Target, the bacterial hydrogenase maturation factor HypA: MHETALMTNLLAIVERAARDGGGGAVRVVHARIGEFAGVNVEALRFAFEALSPGTAAAGGRLECEIVPLRLRCRSCGADGPSSEFVLACGACGSTDMEIVGGREMEVDYILTDDEPPESGAGR

Starting binder, a 119-residue nanobody (VHH): QVQLVESGGGLVQAGGSLRLSCTASGRTSSLYLMAWFRQAPGKEREFLATVRWSGGSTYYMDSVKGRFTISRDKGKNTVYLQMDSLKPEDTAVYYCTAVFRGGDYTPYWGQGTQVTVSS

Modelled complex:
């Protein structure tokens, strides 16, 4: 299953981050998911529940931030949110567009019990 | 396995109106937008208008603003193009397109429907 494989990779990243941060139990995994990534967020949450037991993230929760699609015109270099650059560039009319944001599938940060996350997450 | 089926083309007098329809099948759960293009004889394809599938926001090229209206029916996976105040220069093959999430932003294309505007 696509989301199961993605979650296996995400949990490997989380385990490494948890070890680097002192080995504490992970309470929150914060992930950035691009709206154009083709990822079913509900299936991803289910995969987290199924695969996190036995890992540092056991008993924790998955938080997902949806990242909007951003595009750039290959012809004139104009870029912006997809609402301005659908199938044609609003500036020059070209249909030659590339994705420059909205394909994310990454762990942004984790929060753990061993080290208060405030010192690692910033403020 | 994506299919796009256009309908509603035909012959119409200048000043008249026509409504095109296009129904998508396959991968419709990941449908991101649908759009209309046209190609007149001897010319390159021209983008006309698009609608975002989930939010319904629209975008029009200046050449058709005020005369053409794009809309969609999410329940039927169908996009429409209402064409008013038609001119002979609107004569073209009109193509329905769709973009799906998880791809490279490359549209799928219908077979096209002929619109002919007589003077």
């Amino acid at each position: 299953m696509h989301e199961t494989a993605l979650m296996t990779n995400l949990l490997a990243i989380v385990e490494r981050a948890a070890r680097d941060g002192g080995g504490g139990a992970v309470r929150v995994v914060h992930a950035r998911i691009g709206e154009f990534a083709g990822v079913n967020v509900e299936a991803l949450r289910f995969a987290f529940e199924a695969l996190s037991p036995g890992t540092a993230a056991a008993g924790g929760r998955l938080e997902c931030e949806i990242v909007p699609l951003r595009l750039r015109c290959r012809s004139c270099g104009a870029d912006g949110p997809s609402s301005e650059f659908v199938l044609a560039c609003g500036a020059c009319g070209s249909t030659d567009m590339e994705i420059v944001g909205g394909r994310e599938m990454e762990v942004d940060y984790i929060l753990t019990d061993d080290e208060p996350p405030e010192s690692g997450a910033g403020r | 396995q994506v299919q796009l089926v256009e309908s509603g083309g035909g012959l119409v007098q200048a000043g008249g109106s026509l409504r095109l329809s296009c129904t998508a099948s396959g991968r419709t759960s990941s449908l991101y937008l649908m759009a209309w293009f046209r190609q007149a004889p001897g010319k390159e394809r021209e983008f006309l208008a698009t609608v975002r599938w989930s939010g319904g926001s629209t975008y029009y090229m200046d050449s058709v603003k005020g005369r053409f209206t794009i809309s969609r029916d999410k329940g039927k996976n169908t996009v429409y193009l209402q064409m008013d105040s038609l001119k002979p220069e609107d004569t073209a093959v009109y193509y329905c397109t769709a973009v799906f999430r998880g791809g490279d932003y490359t549209p799928y294309w219908g077979q096209g429907t002929q619109v002919t505007v007589s003077s």

The site has two main parts: a HypA loop at E35 to G38, which presents the aromatic F36, and a stretch from S82 to G90, where a short helix runs into a loop carrying V86 and L87. Target L69, L71, M97 and I99 add further hydrophobic surface.

Nanobody residues are numbered sequentially along the chain. Each mutant is made from the best design so far, called the reference, and compared with it. All structures and binding effects here are computed rather than measured, so they may be mistaken.

## Mutant 1: Y105R

Y105R is expected to weaken the complex with HypA greatly. In CDR3, Y105 lies against target F36, L69, L71, L87, M97 and I99 and hydrogen bonds to the backbone of target V86. With arginine, the binder cannot be placed reliably. The likely reason is that a flexible, charged side chain is a poor substitute for a ring in such greasy surroundings. Y105 stays.

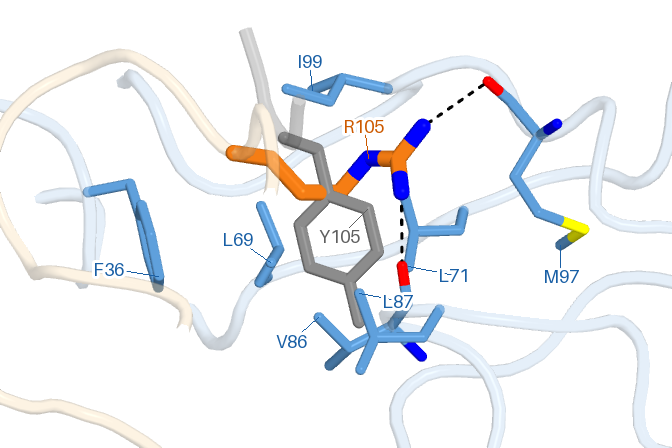
Y105R, with the old side chain in gray, the new one in orange, and target residues including F36, L71, L87 and M97 in blue. Dashes in these pictures mark polar contacts in a single prediction; only those that persist from model to model count as bonds in the text.

## Mutant 2: R101A

For the binder carrying R101A, predicted association is on par with the reference. R101 in CDR3 rests against target F36, and alanine keeps that contact, which suggests that the long chain and its charge add little here. The edit is not kept.

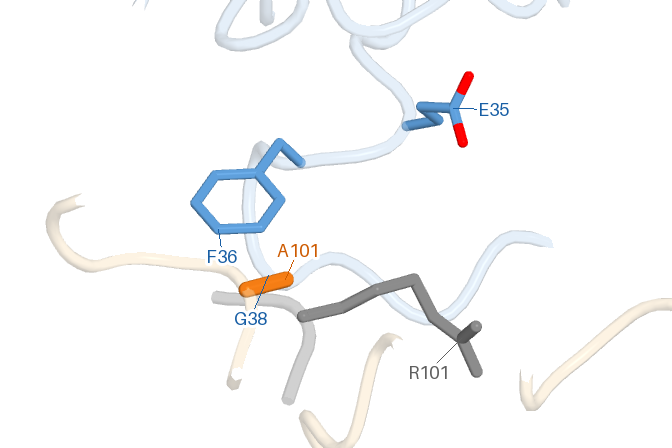
R101A beside target E35, F36 and G38.

## Mutant 3: R101M

R101M seems to leave the modelled affinity intact. Methionine still meets target F36 and also reaches G38, with no evident benefit. Three quite different side chains now do about equally well at this position, and the starting design remains the reference.

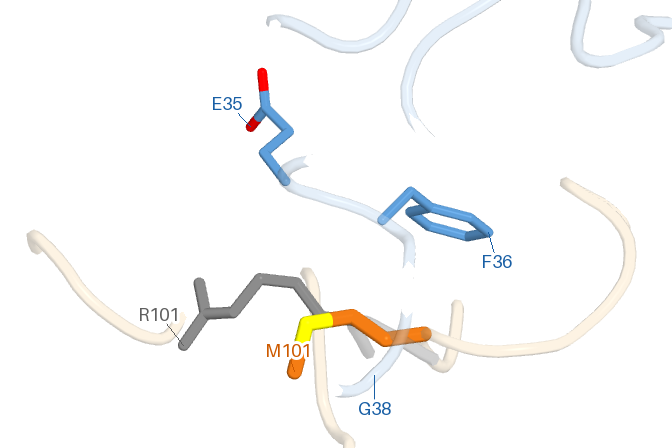
R101M with target E35, F36 and G38.

## Mutant 4: Y32L

Predicted binding after Y32L is sharply reduced. The CDR1 tyrosine sits against target E35, F36 and L69, whereas the leucine mutant has no dependable binding mode to inspect. Leucine is hydrophobic too, so the position probably needs the reach or flat face of a ring. The edit is dropped.

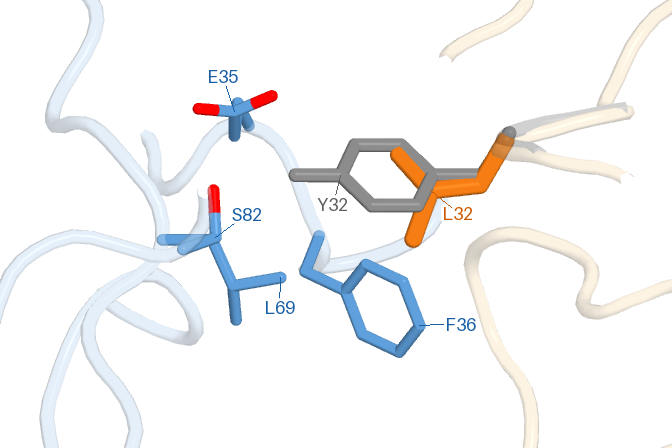
Y32L laid onto the earlier design's pose, near target E35, F36, L69 and S82.

## Mutant 5: Y59T

Y59T is expected to leave the strength of the complex about the same. Y59 in CDR2 leans on target V86, which the shorter threonine only grazes. That contact appears to be worth little in this pose, and the reference is unchanged.

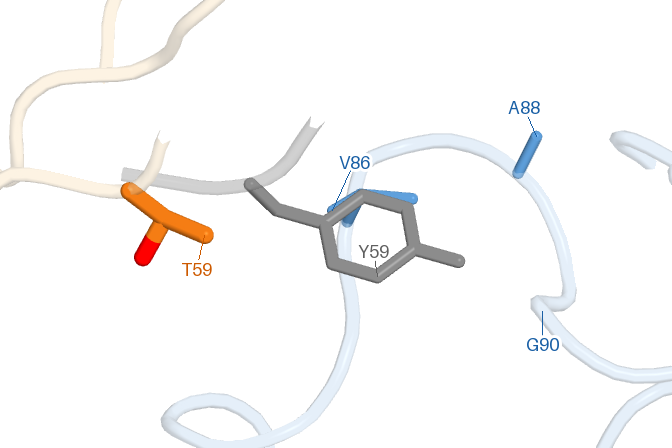
Y59T near target V86, A88 and G90.

## Mutant 6: L33E

With L33E, computed association is favored over the reference. L33 in CDR1 makes a simple hydrophobic contact with target L87. Glutamate keeps it, adds target F85, and hydrogen bonds to the backbone of V86 and L87. A carboxylate is a good acceptor for backbone NH groups, which may be why a charge suits this otherwise hydrophobic loop.

The neighbors adjust too. Binder Y32 gains contact with target V86 and a hydrogen bond to the E84 backbone, and binder T50 meets target F85. In exchange, binder F37 leaves target L87, binder Y59 leaves target V86, and the binder's G103 backbone loses its hydrogen bond to target R103. L33E becomes the reference.

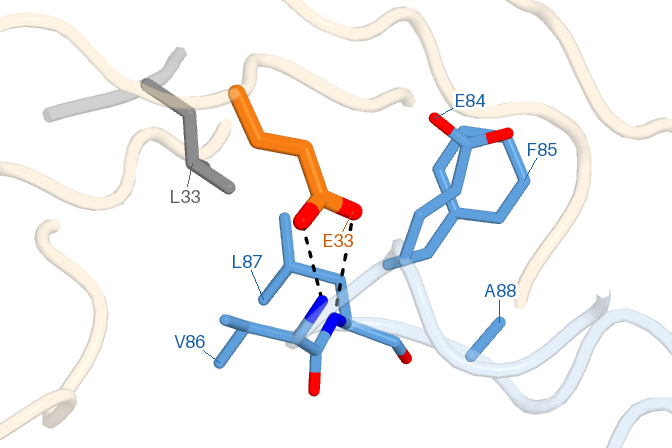
L33E alongside target E84, F85, V86, L87 and A88.

## Mutant 7: Y59R

Y59R appears to make no real difference to predicted affinity. In the new reference, Y59 lies against target F85, G90 and G93 and hydrogen bonds to the G93 backbone. Arginine retains F85 and G90 but loses G93, while binder M61 picks up target C92. It looks like an even trade, and the edit is not taken up.

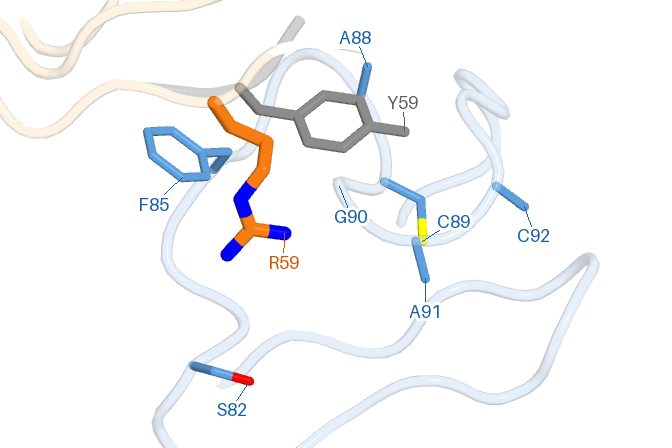
Y59R with nearby target residues, including F85, A88, G90 and C92.

## Mutant 8: R52H

Modelled binding after R52H is essentially unchanged. R52 in CDR2 contacts target E84 and F85 and forms a salt bridge with E84. Histidine touches both residues without the bridge, so that charge pair seems dispensable, perhaps because its attraction barely repays the cost of shedding water. The reference keeps R52.

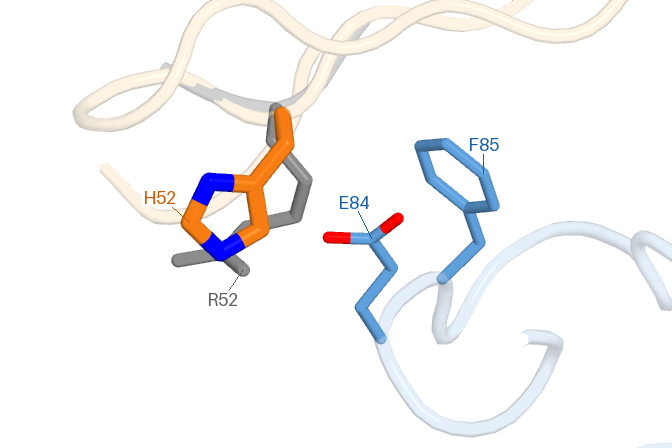
R52H next to target E84 and F85.

## Mutant 9: E33Q/R52F/G55D/T106D

E33Q/R52F/G55D/T106D is expected to weaken the complex. Q33 still meets target L87 but loses F85 and both hydrogen bonds to the loop backbone. F52 sits against target S83, giving up arginine's contacts with E84 and F85. Binder positions 55 in CDR2 and 106 in CDR3 make no consistent contact before or after.

Binder T50 and Y59 also lose target F85, and binder Y32 moves its hydrogen bond from target E84 to S82. A looser hold on this stretch is a plausible cause, but no single edit can be blamed. The set is discarded.

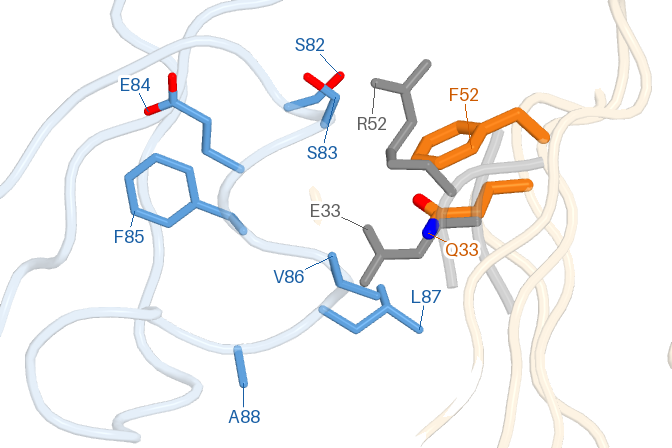
E33Q and R52F along the target stretch from S82 to A88.

## Mutant 10: F100Y

For the F100Y binder, predicted association roughly matches the reference. Either ring at this CDR3 position only brushes target F36, so the added hydroxyl apparently has nothing useful to do. F100 stays.

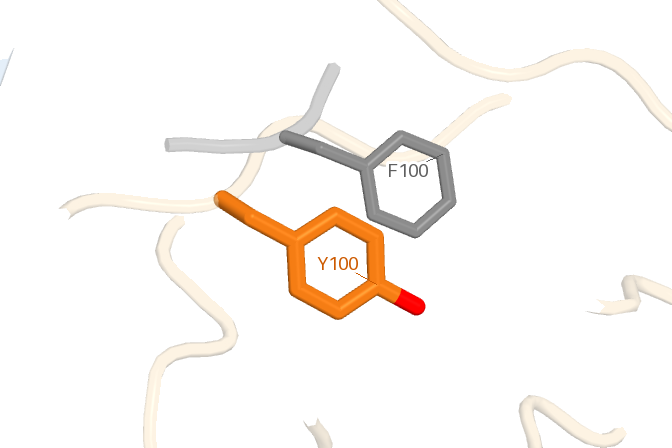
F100Y, with no target residue close enough to be drawn.

## Mutant 11: Y32V

Y32V seems to diminish the computed affinity. Here Y32 contacts target F36, L69 and V86 and hydrogen bonds to the E84 backbone, while valine reaches only F36. Binder V99 and R101 also lose target F36, and binder R52 swaps its salt bridge with target E84 for a bond to that residue's backbone. A second aliphatic replacement falling short strengthens the case for a ring. L33E remains the reference.

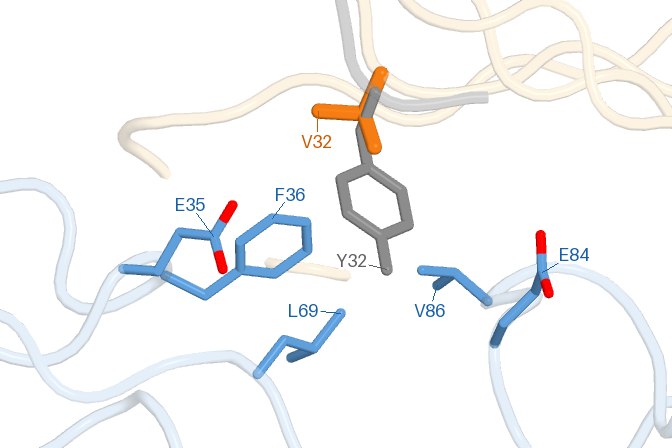
Y32V among target E35, F36, L69, E84 and V86.

## Mutant 12: Y32F/Y59R/R101A/D104E

Predicted binding after Y32F/Y59R/R101A/D104E is improved, and the pose shifts. F32 lies against target E35, F36 and L69, without tyrosine's hydrogen bond to E84. R59 meets target V86 in place of F85, G90 and G93. A101 keeps target F36 but gives up the salt bridge that R101 makes with target E35 in the reference. In CDR3, E104 skims target F36, R74 and I99, where aspartate has no lasting contact.

Binder R52 now pairs with target E35 and hydrogen bonds to S82, and binder F37 regains target L87. Meanwhile binder E33 loses target F85 and both of its bonds to the loop backbone.

Y59R and R101A are each neutral in earlier mutants, and the other two edits are not tested alone, so the gain belongs to the set. All four carry forward into the new reference.

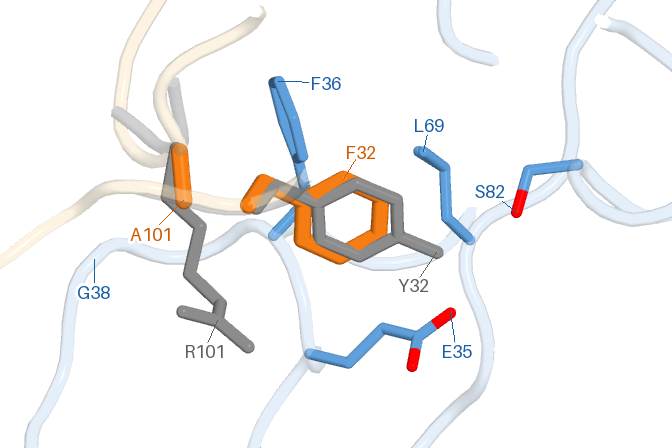
Y32F and R101A near target E35, F36, G38, L69 and S82, with the old binder laid onto the new pose.

## Mutant 13: E33A

E33A is expected to strengthen the complex greatly. In the shifted pose, E33 makes only glancing contact with target L87. Alanine fits against target V86, and binder R59 gains contact with target E84 and hydrogen bonds to the S83 and V86 backbone, although binder F37 loses target L87.

Glutamate probably helps only while its carboxylate has hydrogen bond partners. Without them it is bulky and costly to bury, and removing it may let the target loop settle against binder R59. This mutant becomes the reference.

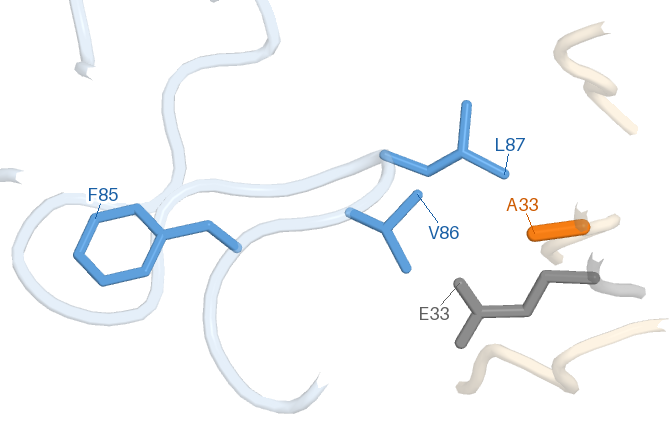
E33A facing target F85, V86 and L87.

## Mutant 14: T97V

With T97V, modelled association is level with the reference. T97, at the base of CDR3, sits against target L87, and the similarly shaped valine touches it more lightly. Extra hydrophobicity brings no apparent reward, so T97 stays.

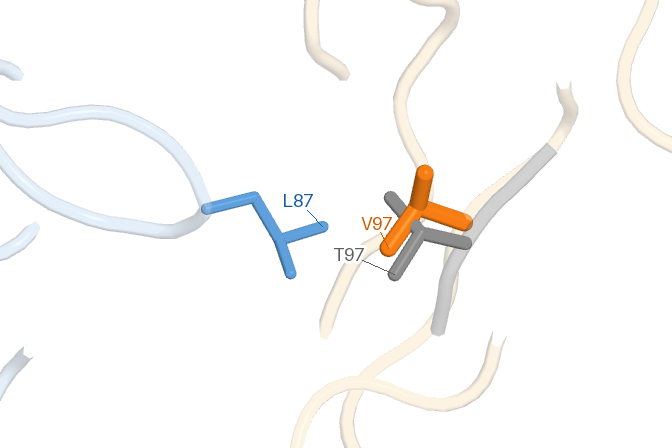
T97V beside target L87.

## Mutant 15: A33P/R59N/F100R/G103D

A33P/R59N/F100R/G103D seems to cut predicted affinity severely. In the reference, A33 contacts target V86, and R59 hydrogen bonds to the backbone of target S83, V86 and A88. Binder F100 and G103 are at the fringe, both brushing target F36, with G103 also near target I99 and R103.

The mutant yields no trustworthy pose, so contacts cannot identify the cause. Proline might distort CDR1, asparagine may be too short to replace arginine's bonds, and the new charges could disturb CDR3. None of these edits is kept.

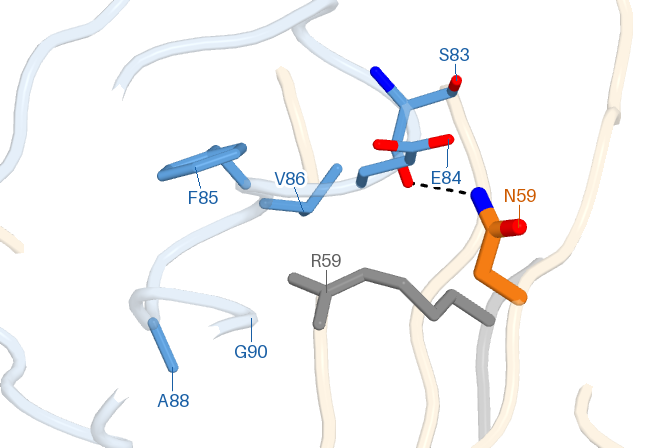
R59N with target S83, E84, F85, V86, A88 and G90.

## Mutant 16: T50I

Computed binding after T50I is greatly reduced. T50 in CDR2 lies just within reach of target V86 and L87, while isoleucine engages F85. Binder F32 and A33 both lose target V86, and binder F37 trades target T95 for L87. New contacts from binder Y105 to target F36 and L69 do not make up the loss. The larger side chain probably pushes the loop out of its seat against CDR1, though the missing hydroxyl could matter too. T50 stays.

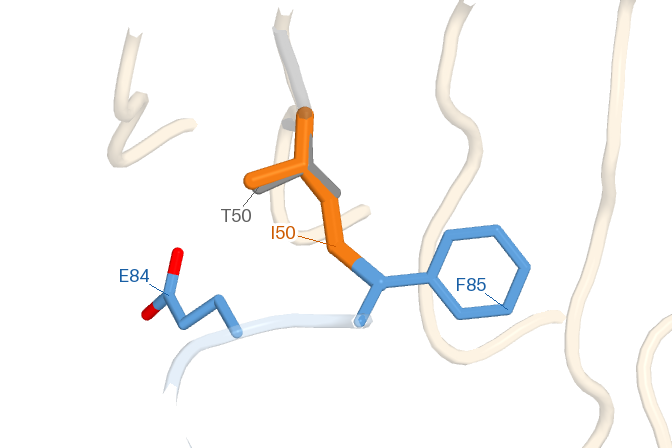
T50I near target E84 and F85, with the old binder laid onto the new pose.

## The resulting design

The best design is mutant 13, which differs from the start by Y32F/L33A/Y59R/R101A/D104E. It is predicted to bind far better than the starting nanobody, and its interface is modelled with confidence.

Its sequence: QVQLVESGGGLVQAGGSLRLSCTASGRTSSLFAMAWFRQAPGKEREFLATVRWSGGSTRYMDSVKGRFTISRDKGKNTVYLQMDSLKPEDTAVYYCTAVFAGGEYTPYWGQGTQVTVSS

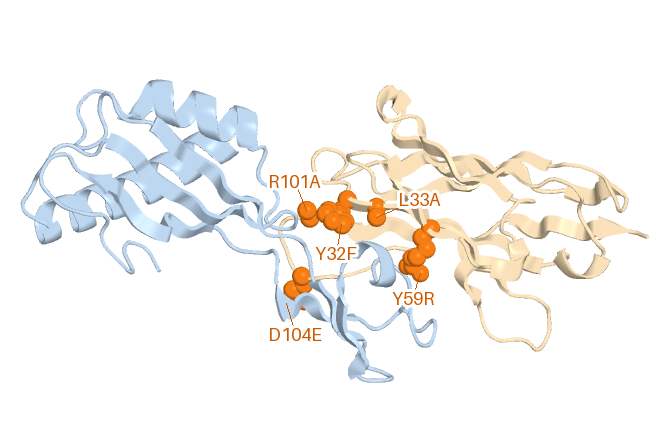
The whole final complex, with HypA in pale blue, the binder in pale orange, and side chains that differ from the start as orange spheres.

Against HypA, the predictions favor two aromatic anchors on the binder. One is a ring at position 32, beside target F36 and L69. The other is Y105, which in the final pose covers target L71, M97 and I99 and hydrogen bonds to the L87 backbone. Around them, binder V99 contacts target F36 and L87, and binder G102 pairs backbone to backbone with F36, though neither position is tested by an edit.

They also favor hydrogen bonds to the target backbone between S83 and A88. Binder E33 supplies these in one pose, while the best design combines a small alanine at 33 with a long donor, arginine, at 59. Binder positions 52, 97, 100 and 101 tolerate the single edits tried.

The predictions argue against arginine at 105, an aliphatic side chain at 32, isoleucine in place of the small, polar T50, and a carboxylate left at 33 once it has no hydrogen bond partners.